The target is a DUF2007 domain-containing protein from Muribaculaceae.

Target sequence: MKQNHDPVVLLATYTSQPEAHAVKGMLEANGIVCTVSDELMSTIYGGIGAFPARLYVLRSQLALAQQLLAEHNDV

Starting antibody Fv, with heavy (HC) and light (LC) chains each numbered sequentially: VH: EVQLVESGGGLVKPGGSLRLSCAASGYTSDKYYTHWVRQAPGKGLEWIGYIDLSNGVTHYNEKFKTRFTISVDKAKNSAYLQMNSLRAEDTAVYYCTRSKKYRLAFLYWGQGTLVTVSS VL: DIQMTQSPSSLSASVGDRVTITCRASEDINYSLAWYQQKPGKVPKLLIYDADFLHTGVPSRFSGTGSGTDYTLTISSLQPEDVATYFCQQSFDPPYTFGQGTKLEIK

Modelled complex:
């Protein structure tokens, strides 16, 4: 099967903006293209976790990003 | 290996309250979400909400937000579901599950605890 | 809320058949879809995450595909132990909703 494009997909959802941005920095340092796209709505539902920070990566890099997170988060 | 054990289910009358517990054994990590999911007899699955084990922040299905509260006791490696103003339609097996933040799929499931709301 | 609709609600197939179960989301869920198997009297078990990643220990006859709003679980050669109800679940936007289930039986 041929795939001619590499869509952006949801990798992770965080309740902590600092955590989301720290993870983004770690992934970028390892060559992962990623975006945090979330800050927008964290206050709408009363301030606790209803629209957490979302971290997006390229679909082709999803498996590697998850592997890096497993190594980072399971220390 | 993580094992989850729910407890606290039972028979309760409409309008009553019940607190469910989810004890985790094995490796403990602040990097998981603990979710509550229920299944009415012979029916499908319904997500109730989760708690971030690292900071205690919760997120609820709006359907349950006014009646159900999720909490965690990190020292006991346990999560709780407080259910108030129970109705007959809340009769279900209640599961606790865990997901990673970077993979919101339910990896670990407890055996479930039955809550029956009946007069 | 994103609604998840499974098709068919039930099916009967013979051992060795290729089985296909579909799941449609009411809006684009961006590959954020999992499949679960629940055997009679047992708790649900993760089969597939992120639309097409096979969870560790799941037989390779299970596979997932799809994008956007339409996703498919395939069992390439049905086995007797695959009798179960199968659920899809979106994890893109809370509340994290499940399909109503597809009951699979051996005829």
């Amino acid at each position: 099967m041929k795939q001619n494009h590499d869509p952006v997909v949801l990798l992770a959802t965080y309740t902590s903006q600092p955590e989301a941005h720290a993870v983004k920095g770690m992934l970028e340092a390892n060559g992962i293209v990623c975006t945090v796209s979330d800050e927008l709505m964290s206050t709408i539902y009363g301030g606790i976790g209803a629209f957490p920070a979302r971290l997006y990566v390229l679909r082709s890099q999803l498996a590697l990003a998850q592997q890096l997170l497993a190594e980072h988060n399971d220390v | 290996e993580v094992q989850l054990v729910e407890s606290g289910g039972g028979l309760v009358k409409p309008g009553g309250s019940l607190r469910l517990s989810c004890a985790a054994s094995g490796y403990t990590s602040d990097k998981y979400y603990t979710h509550w999911v229920r299944q009415a007899p012979g029916k499908g699955l319904e997500w109730i909400g989760y708690i971030d084990l690292s900071n205690g922040v919760t997120h609820y299905n709006e359907k349950f937000k006014t009646r159900f509260t999720i909490s965690v006791d990190k020292a006991k490696n346990s999560a709780y579901l407080q259910m108030n103003s129970l109705r007959a339609e809340d009769t279900a097996v209640y599961y606790c599950t865990r997901s990673k933040k970077y993979r919101l799929a339910f990896l670990y499931w407890g055996q479930g605890t039955l809550v029956t709301v009946s007069s | 809320d994103i609604q998840m609709t499974q098709s068919p609600s039930s099916l009967s197939a013979s051992v060795g058949d290729r089985v296909t179960i579909t799941c449609r989301a009411s809006e684009d869920i961006n590959y954020s879809l999992a499949w679960y198997q629940q055997k009679p009297g047992k708790v649900p078990k993760l089969l597939i995450y992120d639309a097409d990643f096979l969870h560790t220990g799941v037989p390779s006859r299970f596979s997932g595909t799809g994008s956007g709003t339409d996703y498919t679980l395939t069992i390439s050669s049905l086995q007797p132990e695959d009798v179960a109800t199968y659920f899809c679940q979106q994890s893109f936007d809370p509340p994290y909703t499940f399909g109503q289930g597809t009951k699979l039986e051996i005829k």

All structures and outcomes here are computed predictions, and real binding may differ.

Round 1 tries LC N30→Y/D52→Q. In CDR-L1, N30 hydrogen-bonds to the backbone of target V8 and rests against V9, while D52 in CDR-L2 forms a salt bridge with target R59. The predicted effect on binding is strongly unfavorable. The variant has no reliable placement on the target. Tyrosine may be too bulky beside the strand, and glutamine lacks the charge to pair with arginine, but either could be responsible.

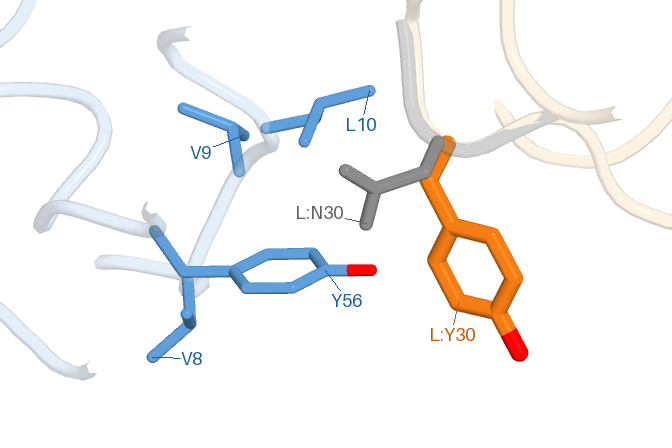
LC N30→Y overlaid on the earlier pose near target V8, V9, L10 and Y56, with the old side chain gray, the new one orange and target residues blue. The close-ups each come from a single predicted structure, whose polar contacts are dashed; the discussion ignores those that don't recur across predictions.

Round 2 tests HC D52→S in CDR-H2. The aspartate touches and hydrogen-bonds to target T15, though it sits near the like-charged E19. The predicted verdict is an impaired binder. Serine only grazes T15, and LC F92 loses its backbone hydrogen bond to target R54. Reaching T15 seems to matter more than relieving the charge repulsion.

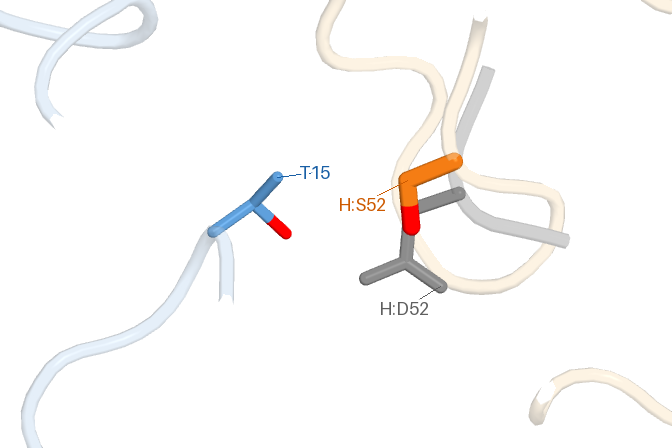
HC D52→S beside target T15.

Round 3 combines HC K31→H/T34→L with LC I29→V. Of these CDR1 residues, only K31 has a steady contact, against target N73. The variant is modelled as likely tighter and becomes the working design. Histidine still lies against N73, and the other two stay off the target. The contacts do not explain the gain, which might come from better support of the loops.

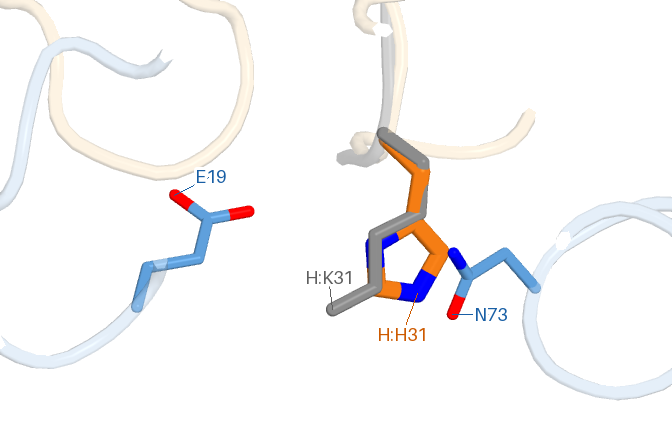
HC K31→H with target E19 and N73.

Round 4 pairs HC Y102→F with LC F92→Y. Y102, in CDR-H3, nestles between target strand residue L11 and helix residues Q66, L69 and A70. F92, in CDR-L3, lies against target L10 and bonds through its backbone to R54. This variant is predicted to bind more weakly than the working design. Both new rings keep those contacts, leaving it unclear whether removing one hydroxyl or adding the other does the harm.

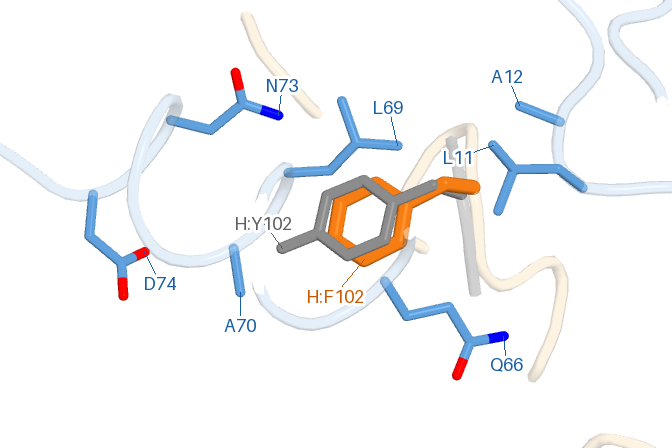
HC Y102→F among target L11, Q66, L69 and A70.

Round 5 makes HC Y102→M alone, replacing the ring that spans target L11 and the helix. As a result, much predicted affinity is lost. Methionine keeps Q66, L69 and A70 but misses L11. LC D50 also stops touching target L62, and LC F53 leaves A63, although LC F92 gains Y56. A flexible hydrophobic chain apparently cannot fill this site as a broad ring does.

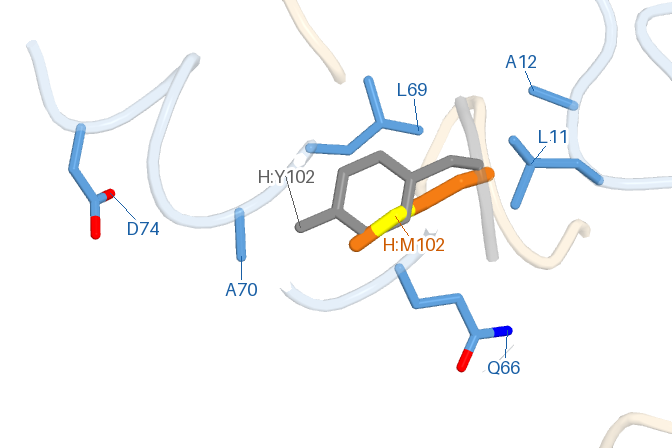
HC Y102→M among target L11, Q66, L69 and A70.

Round 6 tries LC D93→G, at a CDR-L3 aspartate that forms a salt bridge with target R54. The mutation would seem to leave predicted affinity about where it was, and the working design stands. Glycine scarcely reaches R54, so the bridge is probably dispensable. Ion pairs often add little when water can solvate both partners.

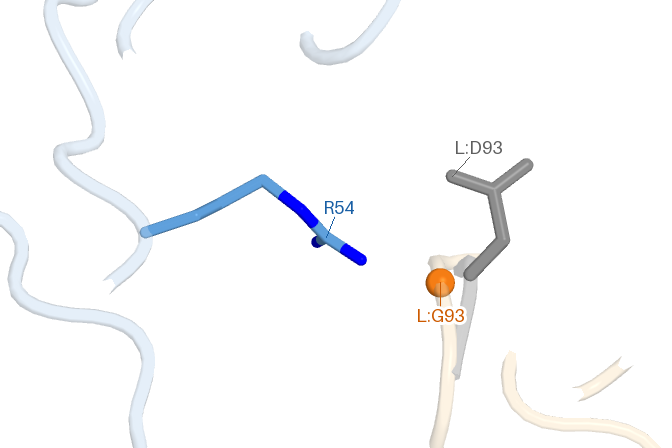
LC D93→G beside target R54.

Round 7 tests HC Y33→G. This CDR-H1 tyrosine hydrogen-bonds to the backbone of target T13 and leans on T15. The computed effect on binding is very unfavorable. Glycine makes no lasting contact, and HC Y102 slips away from target L11. The tyrosine likely anchors the end of the strand, supplying both a polar tip and a flat packing surface.

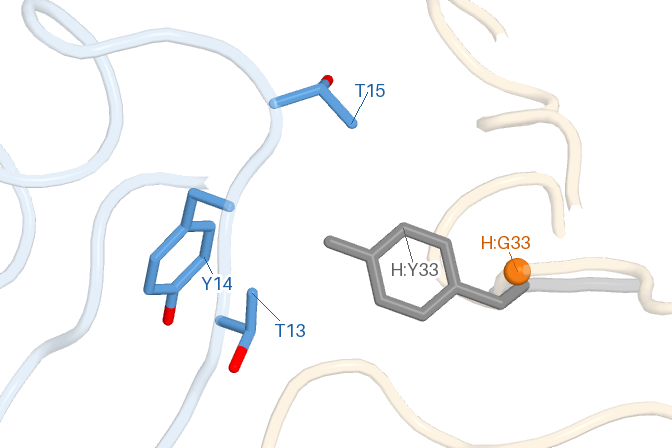
HC Y33→G near target T13, Y14 and T15.

Round 8 combines HC D52→N with LC N30→T. The aspartate bonds to target T15, and the asparagine now bonds to the backbone of both target V8 and L10 while touching V9. The predicted verdict is a badly impaired binder. HC N52 preserves the T15 contacts, and HC H59 gains target P52, but LC T30 merely brushes V8 and V9. The lost backbone bonds are the likelier cause, since an amide can both donate and accept along a strand edge, though neither mutation is isolated.

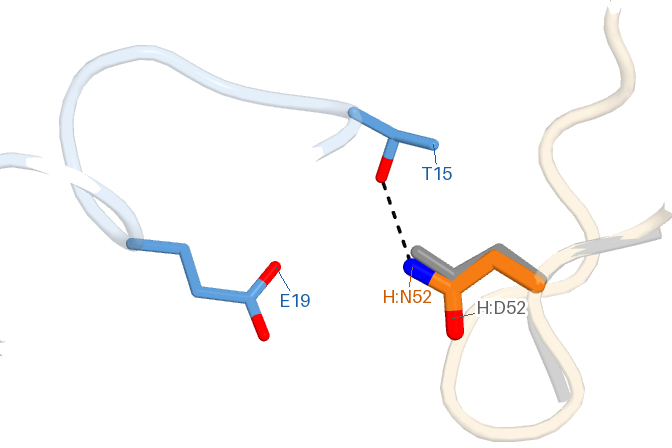
HC D52→N with target T15 and E19.

Round 9 makes HC V57→K/K101→S. V57, in CDR-H2, touches target T15. K101, in CDR-H3, pairs backbone to backbone with target T13, lies along Y14 and forms a salt bridge with E19. The variant is modelled as likely far looser than the working design. No dependable complex emerges. Serine is too short and uncharged to replace the lysine, and a long charged chain may fit poorly at 57, so both are suspects.

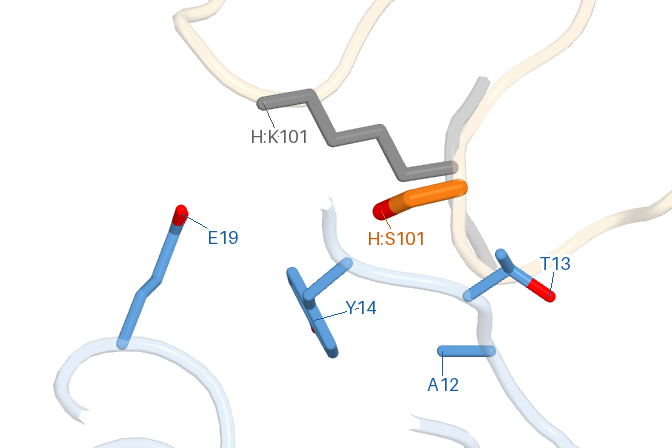
HC K101→S near target A12, T13, Y14 and E19.

Round 10 joins HC Y102→L to LC N30→K/S91→F. Y102 sits between target L11 and the helix, N30 holds the strand backbone, and S91 in CDR-L3 just grazes target L10. This variant is expected to be a much weaker binder. Its position on the target is uncertain. Losing the ring, losing the amide and crowding L10 are all plausible causes.

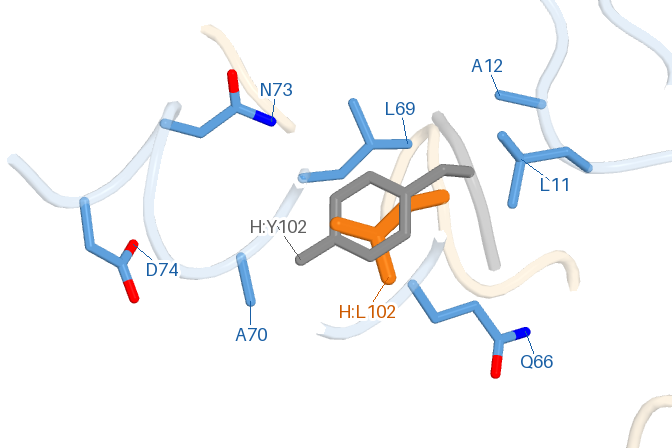
HC Y102→L among target L11, Q66, L69 and A70.

Round 11 tests HC R103→I, at a CDR-H3 arginine that only skims target L11 and Q66. As a result, predicted affinity is gained, and the mutation joins the working design. Isoleucine touches Q66 only lightly, so new contacts do not account for the gain. Perhaps the branched side chain steadies the loop, or it helps to remove an unpartnered charge from the interface.

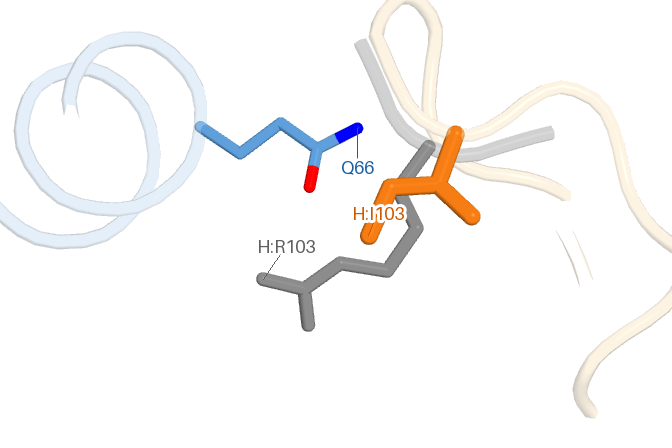
HC R103→I beside target Q66.

Round 12 pairs HC Y32→D, in CDR-H1, with LC D93→N. Neither old residue has a steady target contact in the working design. These mutations would seem to leave predicted affinity higher, and both are carried forward. HC D32 stays off the target, while LC N93 brushes R54. HC Y33 gains a hydrogen bond to target T13, and HC Y102 loses one to the backbone of A70. Better seating of Y33 may help, but neither mutation can take the credit alone.

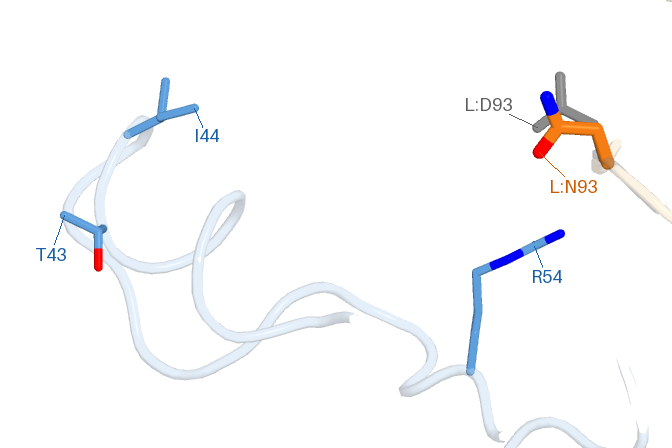
LC D93→N near target T43, I44 and R54.

Round 13 combines HC Y27→F/Y102→E with LC Y31→F. Y27 has no steady contact, Y102 fills its usual site and now bonds through its backbone to target Q66, and Y31 in CDR-L1 covers target P7, V9 and R59. The predicted effect on binding is severely unfavorable. The variant finds no convincing position. A carboxylate among leucines is the most plausible problem, though the two lost hydroxyls may contribute.

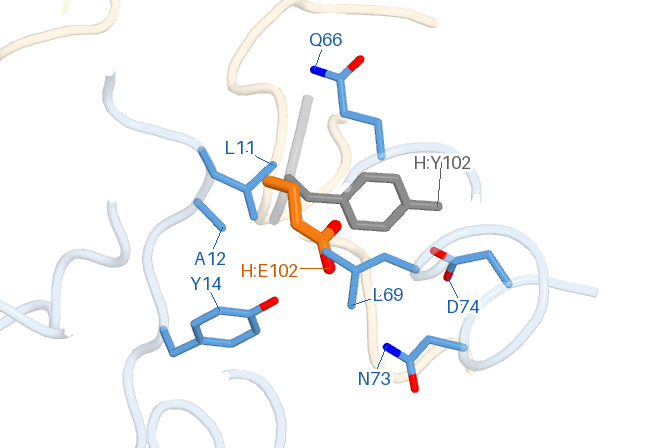
HC Y102→E overlaid on the earlier pose near target L11, Q66 and L69.

Round 14 tries HC Y102→M with LC Y49→I/F92→T. Besides the ring next to target L11, this replaces a framework tyrosine that grazes target Q66 and the phenylalanine against L10. The predicted verdict is a greatly impaired binder. Again, no trustworthy complex forms. Methionine was already costly alone, and removing two more rings may compound the loss.

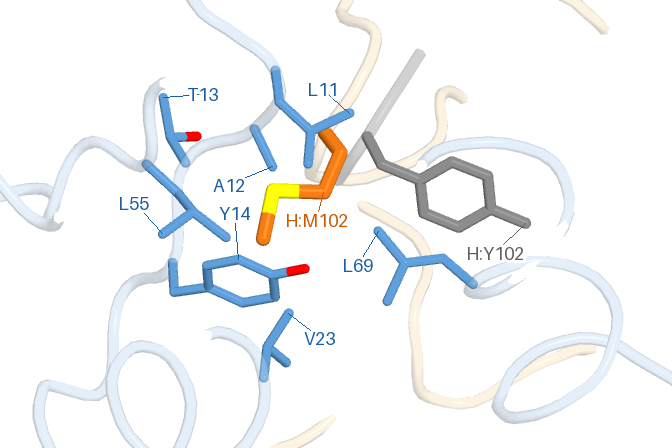
HC Y102→M overlaid on the earlier pose near target L11, Y14 and L69.

Round 15 makes HC K101→I/Y102→R, changing the neighbors that grip target T13, Y14 and E19 on one side and L11 and the helix on the other. The variant is modelled as likely much looser than the working design. Isoleucine retains only Y14, and arginine only L69 and A70. HC H31 gains a hydrogen bond to target E19 and HC D52 moves clear of that charge, but HC Y33 loses a bond to T13 and HC Y50 leaves T15. Moving the positive charge one position along probably mismatches both sites.

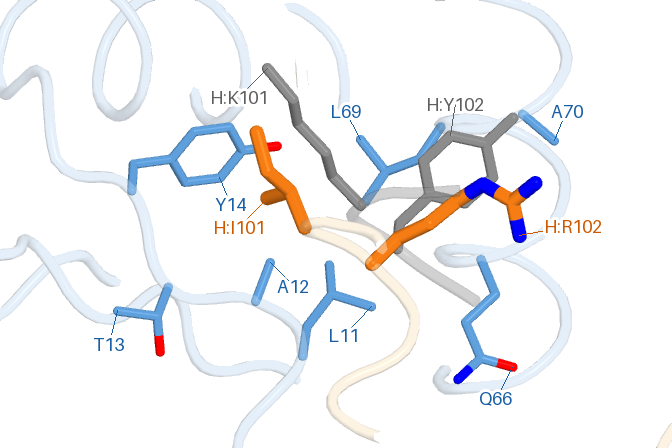
HC K101→I/Y102→R near target L11, T13, Y14, Q66, L69 and A70.

The best design is the one from round 12, carrying HC K31→H/Y32→D/T34→L/R103→I and LC I29→V/D93→N. It is predicted to bind far better than the start, with a confidently modelled interface.

Final sequences: VH: EVQLVESGGGLVKPGGSLRLSCAASGYTSDHDYLHWVRQAPGKGLEWIGYIDLSNGVTHYNEKFKTRFTISVDKAKNSAYLQMNSLRAEDTAVYYCTRSKKYILAFLYWGQGTLVTVSS VL: DIQMTQSPSSLSASVGDRVTITCRASEDVNYSLAWYQQKPGKVPKLLIYDADFLHTGVPSRFSGTGSGTDYTLTISSLQPEDVATYFCQQSFNPPYTFGQGTKLEIK

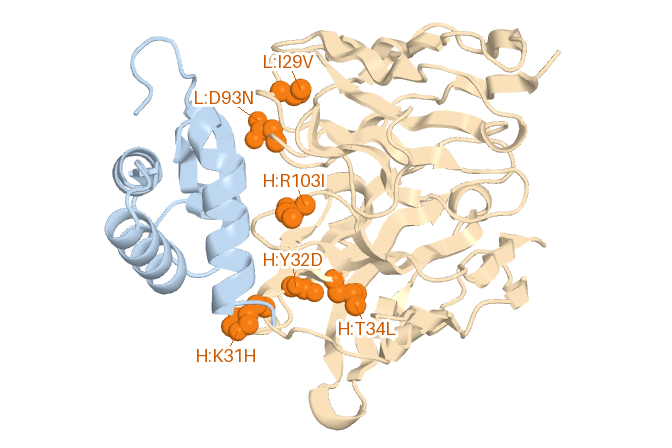
The final complex, with the target pale blue, the binder pale orange and side chains that differ from the start as orange spheres.

For this target, the predictions favor tyrosine at HC 102, between target L11 and the helix, and at HC 33, against T13 and T15. HC 52 does best with a polar side chain that reaches T15, as aspartate does. Evidence from combined mutations also supports lysine at HC 101 for target Y14 and E19, and asparagine at LC 30 for the strand backbone. The best design further keeps aromatic rings at LC 31, 53 and 92, and LC D52 opposite target R59, although none is tested alone.

The predicted gains come from positions with little or no target contact: isoleucine is preferred to arginine at HC 103, and LC 93 needs no charge. Avoid stripping the side chain from HC 33, shortening HC 52, or putting aliphatic or charged residues at HC 102.